Designing a minibinder against phytanoyl-CoA dioxygenase

The site on phytanoyl-CoA dioxygenase posed a mixed chemical problem. It was made largely of loops and short helical stretches, where greasy side chains lay among arginines, lysines and exposed backbone groups. A binder had to cover the nonpolar patches without stranding the charges and hydrogen-bonding groups beside them.

Target sequence: MNPTTLSPVERIGIPHSETTIGETYDCEPTLNDQQVFEFCRKGYLVLEGVVEDEVNHRMMDFVDEHPEHQPLELLTEDWFVDGVFKNPQAAGAVRSLLGKDFKLPQTLCNHRAPCPAPPQGWHRDGGSIYTPRLDYLQVFYYPQDTPKEAGPTEVVPGSHFLRTKANYMAHLRSVKLSVPTTAPAGSIFITVYSIWHRKGRSTTNGFRNLFKYNYWRTTEPRRDWKLTPILTFLGPLSTATLLRAV

Starting binder, a 67-residue design with three helices: MEKEDILYFLFLGFEILYELYKNSKISRKELKQILLQFAELFFDDDNDPDVIEEFVEEIIEDFEEEI

The two are predicted to dock like this:
């Protein structure tokens, strides 16, 4: 076996067969038409406190022993995979947006930030730009109460529609009407990947943990969410239709 | 109207301006003036006006690149 061909989990001695890597998942969609419409318009949705407190507490114990940026052994941990990745409300929302048989996250990171700290610069992950096609979602999980003082991620609703590269956004300071993703422990935020965001200023002590990961579509966009019967006459409405700017 | 709706409409406004500029319904000077007015709705006064102007100019240059 050539060590230079090993994936990150294989390099720490974990075979893919013990992880969520390559796994597809299906479940009942949980979002209705209005929730999907608002997600496409705003670029994010919030699921407040949906992760059970037992899971949140276990995660907080875990990060004390595993402060690394990519704690990949979590991909093998049933309490985490079932409680977070496959959480019925969170997976149901992903199912509503990406359709059946979506791919589970293949990696994750913990943005474990020491506090206090200045805000990060505004950015879009991976140099992403506007696209009407929702092929994957960026998701983050707060295992702890994250008030404004703890420096939650801030998002700019609607910014996923900006077609331009907007490289100068990194030099901007405050954006009016940006939304700090303040949340109780167990909250999950689901975003369009290109949304403007940054880590906010923190004035507390300690650490702010935020777990970040992606889900992927495997099927063509269609009306994958819970339907309101009166709206069935709209034909092949999908997230690709709803995310079209023009 | 929720404040998040305000941002949505402002970002849709960028698409409208792109179409107007692409179809020569407004000049580059008019586009820049309108975008600078939009910027006042987006950015708090802790932003350097020169940085805002560079951001607006980048948007116009990106529009021109797509045309």
């Amino acid at each position: 076996m050539n060590p230079t061909t090993l994936s990150p989990v294989e390099r720490i001695g974990i075979p893919h067969s013990e992880t969520t890597i390559g796994e597809t998942y299906d479940c009942e969609p949980t979002l209705n038409d209005q929730q999907v419409f608002e997600f496409c318009r705003k670029g994010y949705l919030v699921l407040e406190g949906v992760v059970e407190d037992e899971v949140n507490h276990r995660m907080m114990d875990f990060v004390d022993e595993h402060p690394e940026h990519q704690p990949l052994e979590l991909l093998t941990e049933d309490w985490f995979v079932d409680g977070v990745f496959k959480n019925p409300q969170a997976a149901g929302a992903v199912r509503s947006l990406l359709g059946k048989d979506f791919k589970l996250p293949q990696t994750l990171c913990n943005h474990r930030a020491p506090c206090p700290a200045p805000p990060q610069g505004w950015h879009r992950d991976g140099g992403s730009i506007y696209t009407p096609r929702l092929d994957y979602l960026q998701v983050f999980y707060y295992p702890q109460d994250t008030p404004k003082e703890a420096g939650p991620t801030e998002v700019v609703p609607g910014s996923h529609f900006l077609r331009t590269k907007a490289n100068y956004m990194a030099h901007l300071r405050s954006v009016k009407l940006s939304v700090p993703t303040t949340a109780p422990a167990g909250s999950i935020f689901i975003t369009v990947y290109s949304i403007w965001h940054r880590k906010g200023r923190s004035t507390t002590n300690g650490f702010r943990n935020l777990f970040k990961y992606n889900y992927w579509r495997t099927t063509e966009p269609r009306r994958d969410w819970k339907l309101t019967p009166i709206l069935t006459f709209l034909g092949p409405l999908s997230t690709a239709t709803l995310l079209r700017a023009v | 109207m929720e404040k998040e709706d305000i941002l949505y409409f402002l970002f849709l406004g960028f698409e409208i301006l792109y179409e107007l500029y692409k179809n020569s319904k407004i000049s580059r000077k008019e586009l820049k003036q309108i975008l600078l007015q939009f910027a006042e709705l987006f950015f708090d006064d802790d932003n350097d006006p020169d940085v805002i102007e560079e951001f607006v100019e980048e948007i116009i240059e990106d529009f021109e690149e797509e045309i």

All structures and outcomes here were computed predictions, and none was tested by experiment. Each step altered the baseline, meaning the best design up to that point, and was compared with it.

Step 1. E15D, in the binder's first helix, left predicted binding essentially unchanged. Glu15 had formed a salt bridge with target Arg163 and touched target Ala245. The shorter aspartate kept both contacts and also lay against target Val246, so the charge pair appeared not to need glutamate's full reach. The baseline stayed as it was.

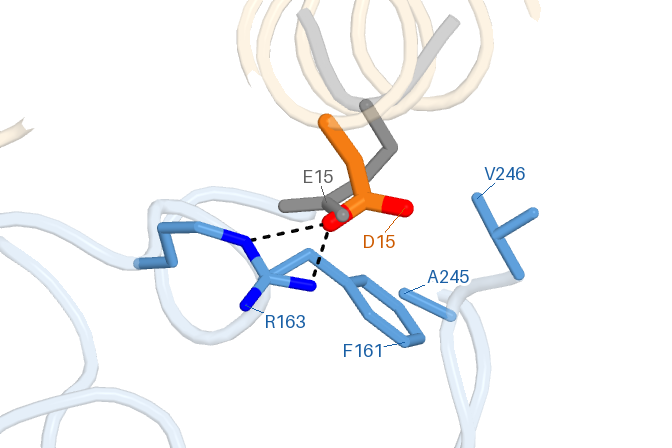
The E15D change near target Phe161, Arg163, Ala245 and Val246, with the old side chain in gray, the new one in orange and target residues in blue. The close-ups each come from a single predicted structure, whose polar contacts are dashed; the discussion ignores those that don't recur across predictions.

Step 2. E66K, near the end of the third helix, reduced predicted binding. Binder Glu66 had paired with target Arg163, whereas lysine merely rested against it. Turning an attraction into a meeting of like charges was the likely cause, although binder Glu4 also lost its distant salt bridge with target Lys42. Glu66 was retained.

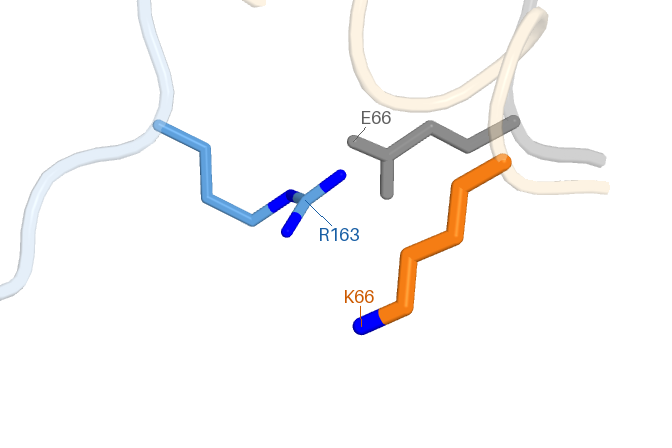
The E66K change beside target Arg163.

Step 3. E15V gave a poorer predicted binder and was set aside. Valine touched target Val246 but gave up glutamate's salt bridge with target Arg163 and its contact with target Ala245. Since aspartate had been tolerated, the trouble probably lay less in shortening the side chain than in removing its polar group.

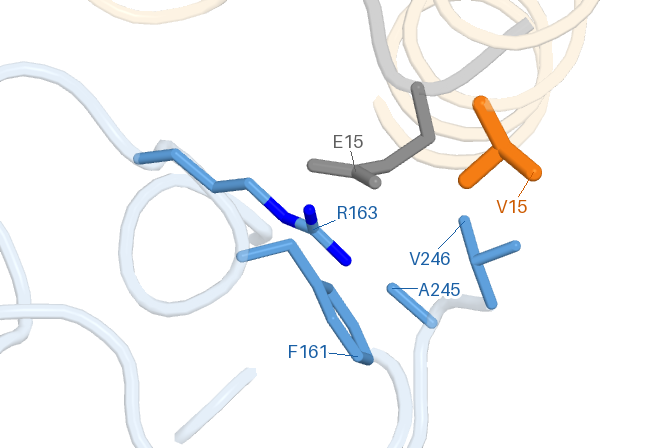
The E15V change near target Phe161, Arg163, Ala245 and Val246.

Step 4. F11Q, F43Y and E66Q together were predicted to be severely damaging. Binder Phe11 had covered target Val156, Gly158, Ser159 and Leu162, binder Phe43 had met target Leu172 and Val175, and binder Glu66 had paired with target Arg163. The variant could not be placed reliably on the target, so no new contacts could be read. Two nonpolar contacts had been made more polar and a charge removed, but the blame could not be divided. None was kept.

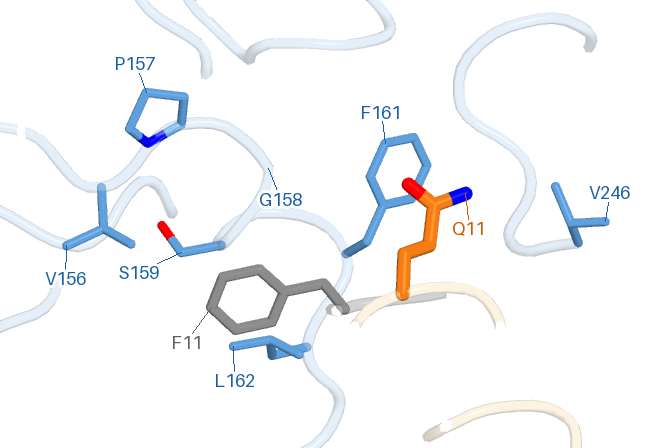
The F11Q change near target Val156, Gly158, Ser159 and Leu162.

Step 5. F42L, in the second helix, improved predicted binding. Binder Phe42 had contributed only a hydrogen bond between its backbone and that of target Lys176. Leucine preserved this bond and added side-chain contact with target Val175 and Trp196. The smaller, branched side chain seemed to fit a nonpolar spot that the flat ring had not used. This design became the baseline.

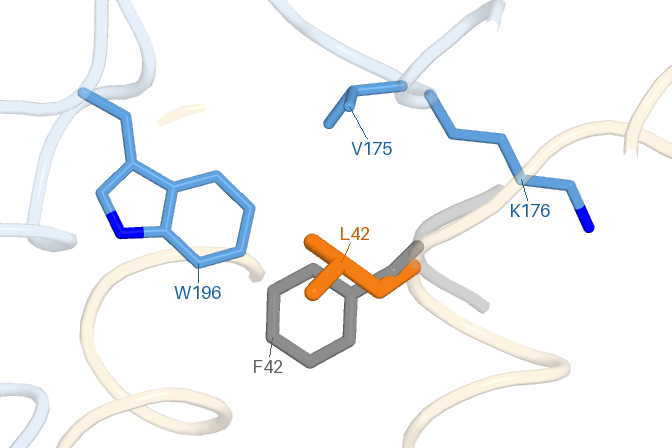
The F42L change near target Val175, Lys176 and Trp196.

Step 6. Combining F43W, D46N and E58M sharply reduced predicted binding. In the baseline, binder Phe43 lay against target Leu172, Val175 and Trp196, and binder Asp46 hydrogen-bonded to target Ser174. Binder Glu58 bonded to the backbone of target Asn167 and Tyr168, a role that a methionine side chain would fill poorly. No trustworthy complex emerged to show which change mattered, and all three were discarded.

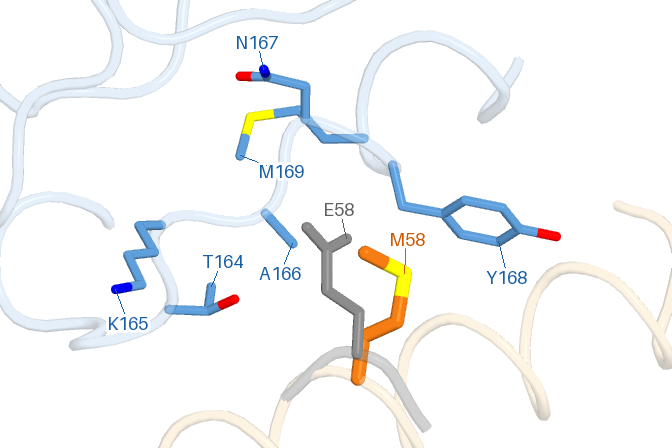
The E58M change beside the target stretch from Thr164 to Met169.

Step 7. L7F, L12I and N47H jointly made a far poorer predicted binder. Binder Leu7 had nestled against target Val156, Pro157 and Leu177, while binder Leu12 only grazed target Ala245 and Val246. Binder Asn47 had hydrogen-bonded to the backbone of target Arg173 and Ser174. Rings at positions 7 and 47 may have fitted badly, but the binder's placement was too uncertain to tell. The baseline stood.

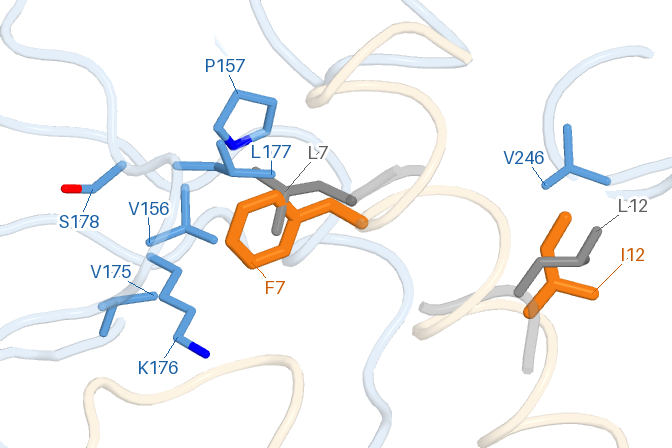
The L7F and L12I changes near target Val156, Pro157, Leu177 and Val246.

Step 8. With L7V, F11Y and F43W, predicted binding fell steeply. Binder Val7 kept target Leu177 but traded Val156 and Pro157 for Gly158 and Leu162. Binder Tyr11 left the patch that phenylalanine had covered and met target Phe161 and Ala245, while binder Trp43 lost target Val175. The pattern suggested that the first helix had shifted, though no single change could be held responsible. The set was dropped.

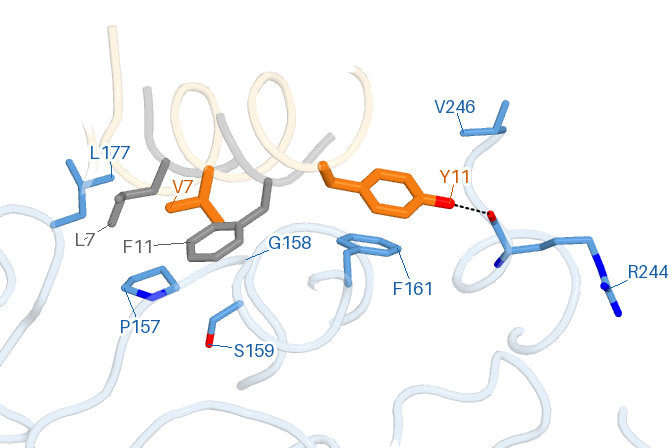
The F11Y and L7V changes near target Pro157, Gly158, Ser159, Phe161 and Leu177.

Step 9. D44M, in the loop after the second helix, was predicted to be tolerated. Like aspartate, methionine touched target Ser174 and Lys176, and its backbone still bonded to that of Ser174. Binder Asp46 gained a salt bridge with target Arg173, without evident benefit. Position 44 seemed to work mainly through its main chain, and the baseline kept Asp44.

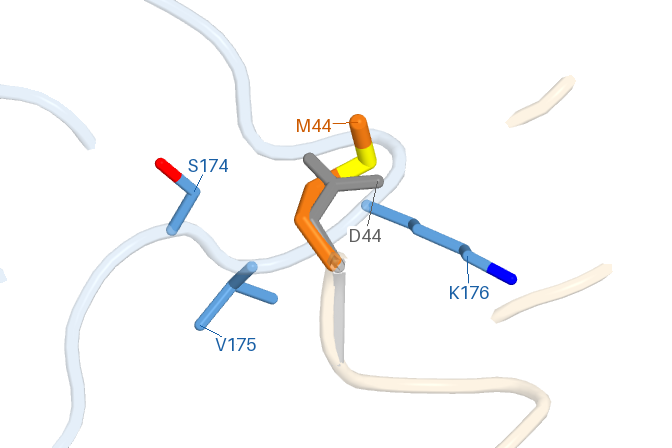
The D44M change beside target Ser174, Val175 and Lys176.

Step 10. E15N was predicted to be advantageous. Binder Asn15 surrendered the salt bridge with target Arg163 and the contact with target Val246, but still touched Arg163 and Ala245 and formed a hydrogen bond to the backbone of target Phe161. Read alongside aspartate and valine, this suggested that the position suited a polar group but needed no charge, with a short amide well placed to reach the backbone. Asn15 joined Leu42 in the baseline.

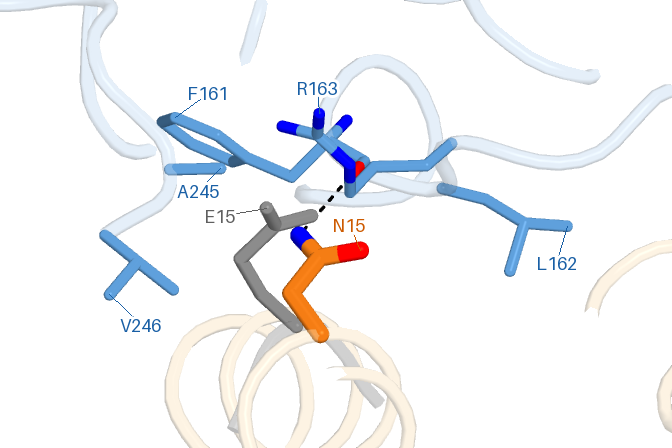
The E15N change near target Phe161, Leu162, Arg163, Ala245 and Val246.

Step 11. Y8E, in the first helix, lowered predicted binding. Binder Tyr8 had lain against target Arg41 and Phe161. Glutamate made a salt bridge with Arg41 but lost Phe161, and binder Glu4 drew away from target Pro157. An exposed charge pair, which competes with water, apparently could not replace the broad surface of an aromatic ring. Tyr8 stayed.

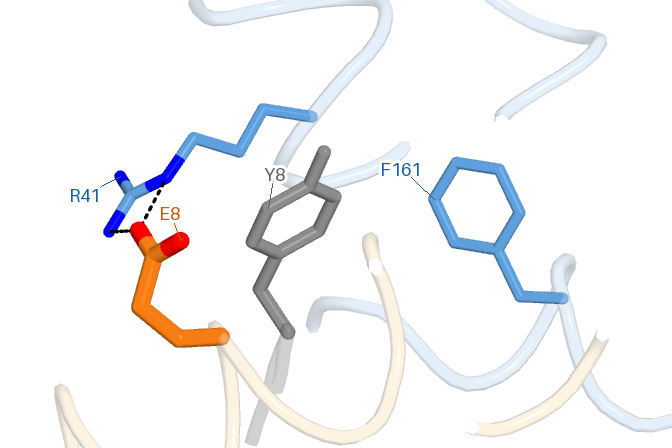
The Y8E change beside target Arg41 and Phe161.

Step 12. Under L12M, predicted binding was about the same. In this baseline, binder Leu12 touched target Phe161 and Ala245, and methionine touched the same residues. Either nonpolar side chain seemed adequate for this part of the first helix, so the change was not adopted.

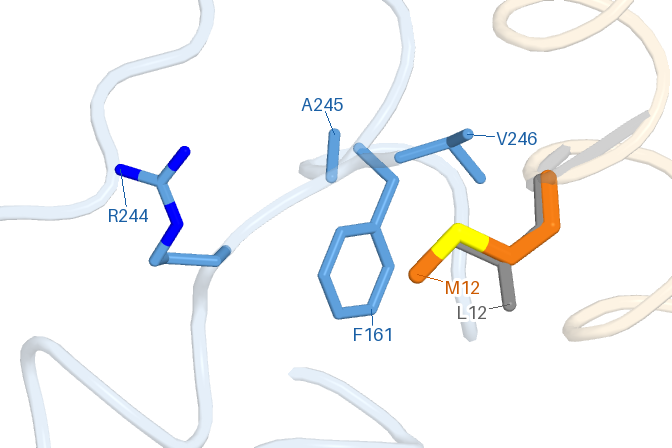
The L12M change near target Phe161, Arg244, Ala245 and Val246.

Step 13. F55Y, in the third helix, was predicted to be damaging. Both rings contacted target Ala166, Tyr168, Met169, Leu172 and Trp196, so the contacts alone did not explain the loss. One plausible reading was that tyrosine carried a hydroxyl into largely nonpolar surroundings, where it shed water without finding a partner. Phe55 was retained.

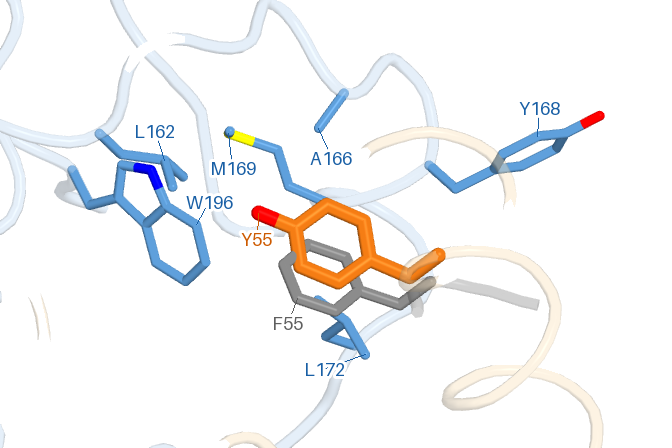
The F55Y change among target Leu162, Ala166, Tyr168, Met169, Leu172 and Trp196.

Step 14. D5Q, Y18W and L41D together yielded a poorer predicted binder. Binder Gln5 lost the salt bridge that aspartate had made with target Arg41. Binder positions 18 and 41 only brushed target Arg163 and Lys176, respectively, both before and after. Elsewhere, binder Phe11 exchanged target Leu162 for Trp196, and binder Glu19 paired with Arg163. The lost salt bridge may have contributed, but its effect was not isolated. The baseline was kept.

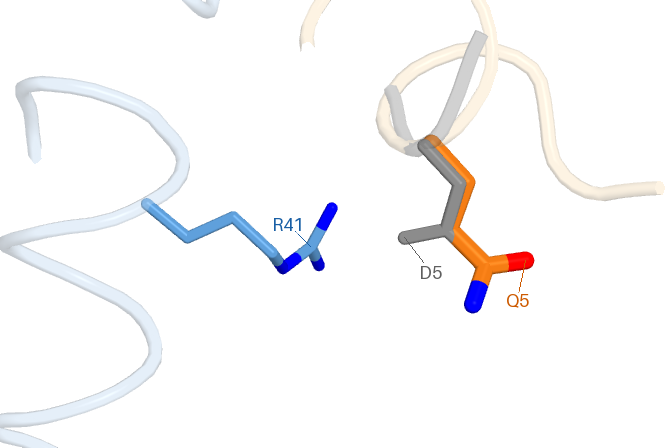
The D5Q change beside target Arg41.

Step 15. D62E, in the third helix, made no real difference to predicted binding. Binder Asp62 had touched target Thr164 and hydrogen-bonded to the backbone of target Lys165 and Ala166. Glutamate kept these interactions and added a hydrogen bond to Thr164 and closer contact with Lys165. Either acid seemed able to serve this loop, and Asp62 remained.

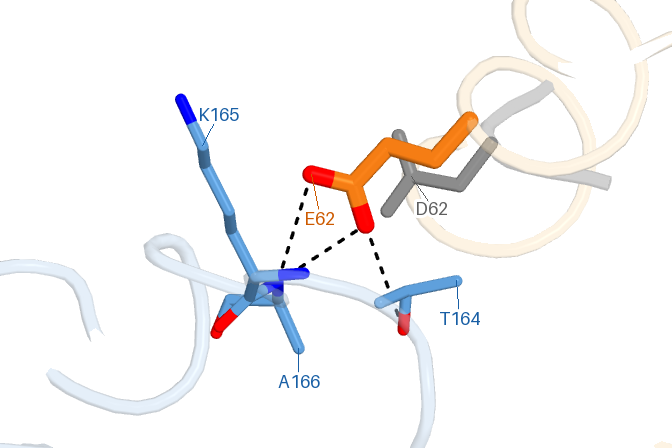
The D62E change beside target Thr164, Lys165 and Ala166.

Step 16. V51A was predicted to be neutral. Binder Val51, in the third helix, had rested on target Tyr168 and His171, whereas alanine only skimmed them and target Leu172. Binder Asn15 also gained a hydrogen bond to target Arg163. Valine's contacts appeared to count for little, but trimming it brought no gain and was not carried forward.

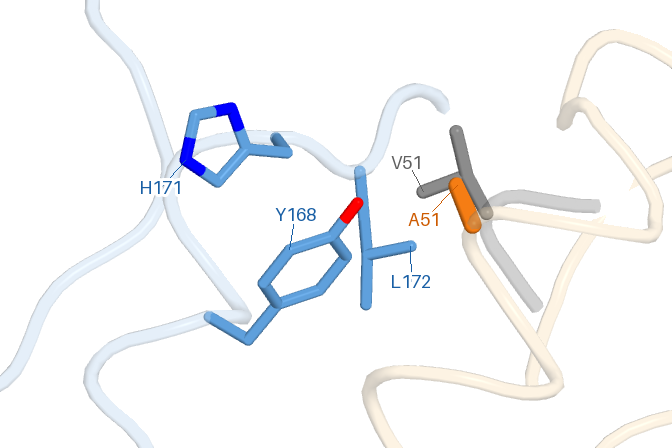
The V51A change near target Tyr168, His171 and Leu172.

Step 17. F11E greatly reduced predicted binding. Binder Glu11 lost all of phenylalanine's contacts with target Val156, Gly158, Ser159 and Leu162 and touched only target Phe161. Binder Asn15 also lost its bond to the Phe161 backbone. A charge was probably costly on this uncharged patch, and removing the ring seemed to unsettle its neighbours. This single change supported the idea that losing Phe11 had contributed in steps 4 and 8, without proving it. Phe11 stayed.

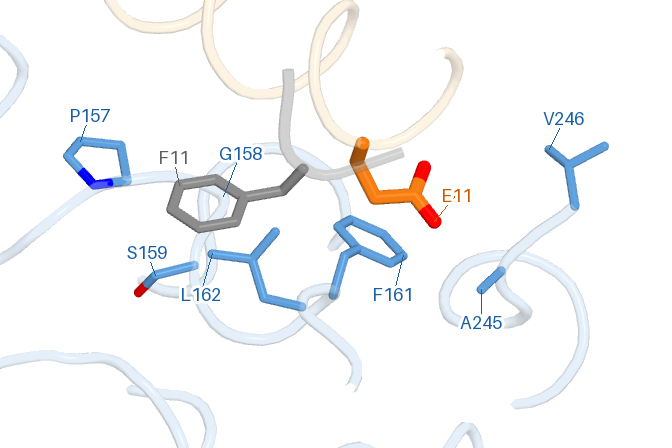
The F11E change near target Gly158, Ser159, Phe161 and Leu162.

Step 18. K3D, D44G and E54R together produced a better predicted binder. Binder Asp3 still touched target Leu177, and binder Arg54 still lay against target Tyr168. Binder Gly44 lost its side-chain contacts with target Ser174 and Lys176 but kept the backbone bond to Ser174, consistent with the tolerance seen for methionine. No new contact accounted for the gain, and none of the three could be credited alone. All were carried forward.

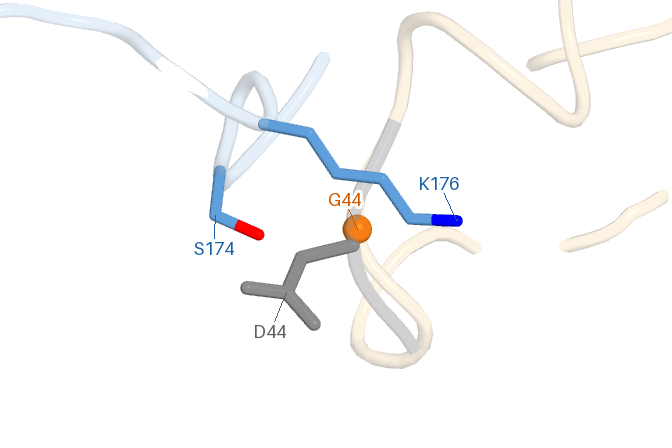
The D44G change beside target Ser174 and Lys176.

The design from step 18 was the best overall. It differed from the start by K3D, E15N, F42L, D44G and E54R, and it was a far better predicted binder, with a confidently modelled interface.

Final sequence: MEDEDILYFLFLGFNILYELYKNSKISRKELKQILLQFAELLFGDDNDPDVIERFVEEIIEDFEEEI

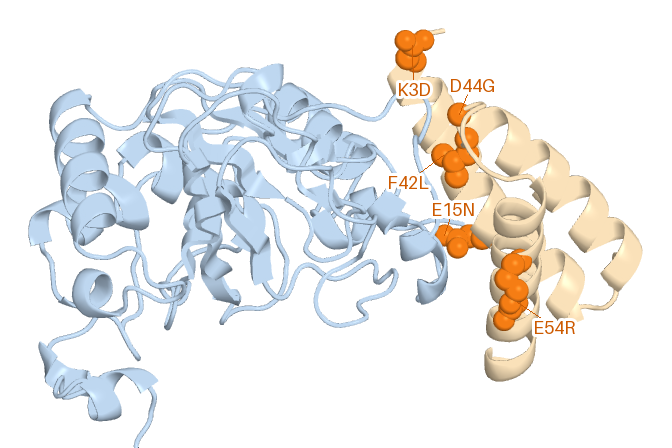
The whole final complex, with the target in pale blue, the binder in pale orange and the side chains that differ from the start as orange spheres.

The predictions favored a nonpolar centre with closely fitted side chains: binder Phe11 over target Val156 to Leu162, binder Leu42 against target Val175 and Trp196, and binder Phe55 among target Ala166, Tyr168, Met169, Leu172 and Trp196. Binder Leu7 and Phe43 extended this surface, although neither was changed alone. They also favored an aromatic ring at binder position 8, spanning target Arg41 and Phe161.

Around that centre, the preferred design offered polar partners to the target's exposed backbone: binder Asn15 for Phe161, either acid at binder position 62 for the loop around Ala166, and the main chain of binder positions 42 and 44 for Lys176 and Ser174. Binder Asp46, Asn47 and Glu58 made further backbone bonds, but their individual worth was untested. An acid at binder position 66 suited target Arg163, while binder positions 12, 44 and 51 accepted the alternatives tried. The predictions argued against an acid at binder position 8 or 11, a hydroxyl on the ring at 55, a nonpolar valine at 15, and a positive charge at 66.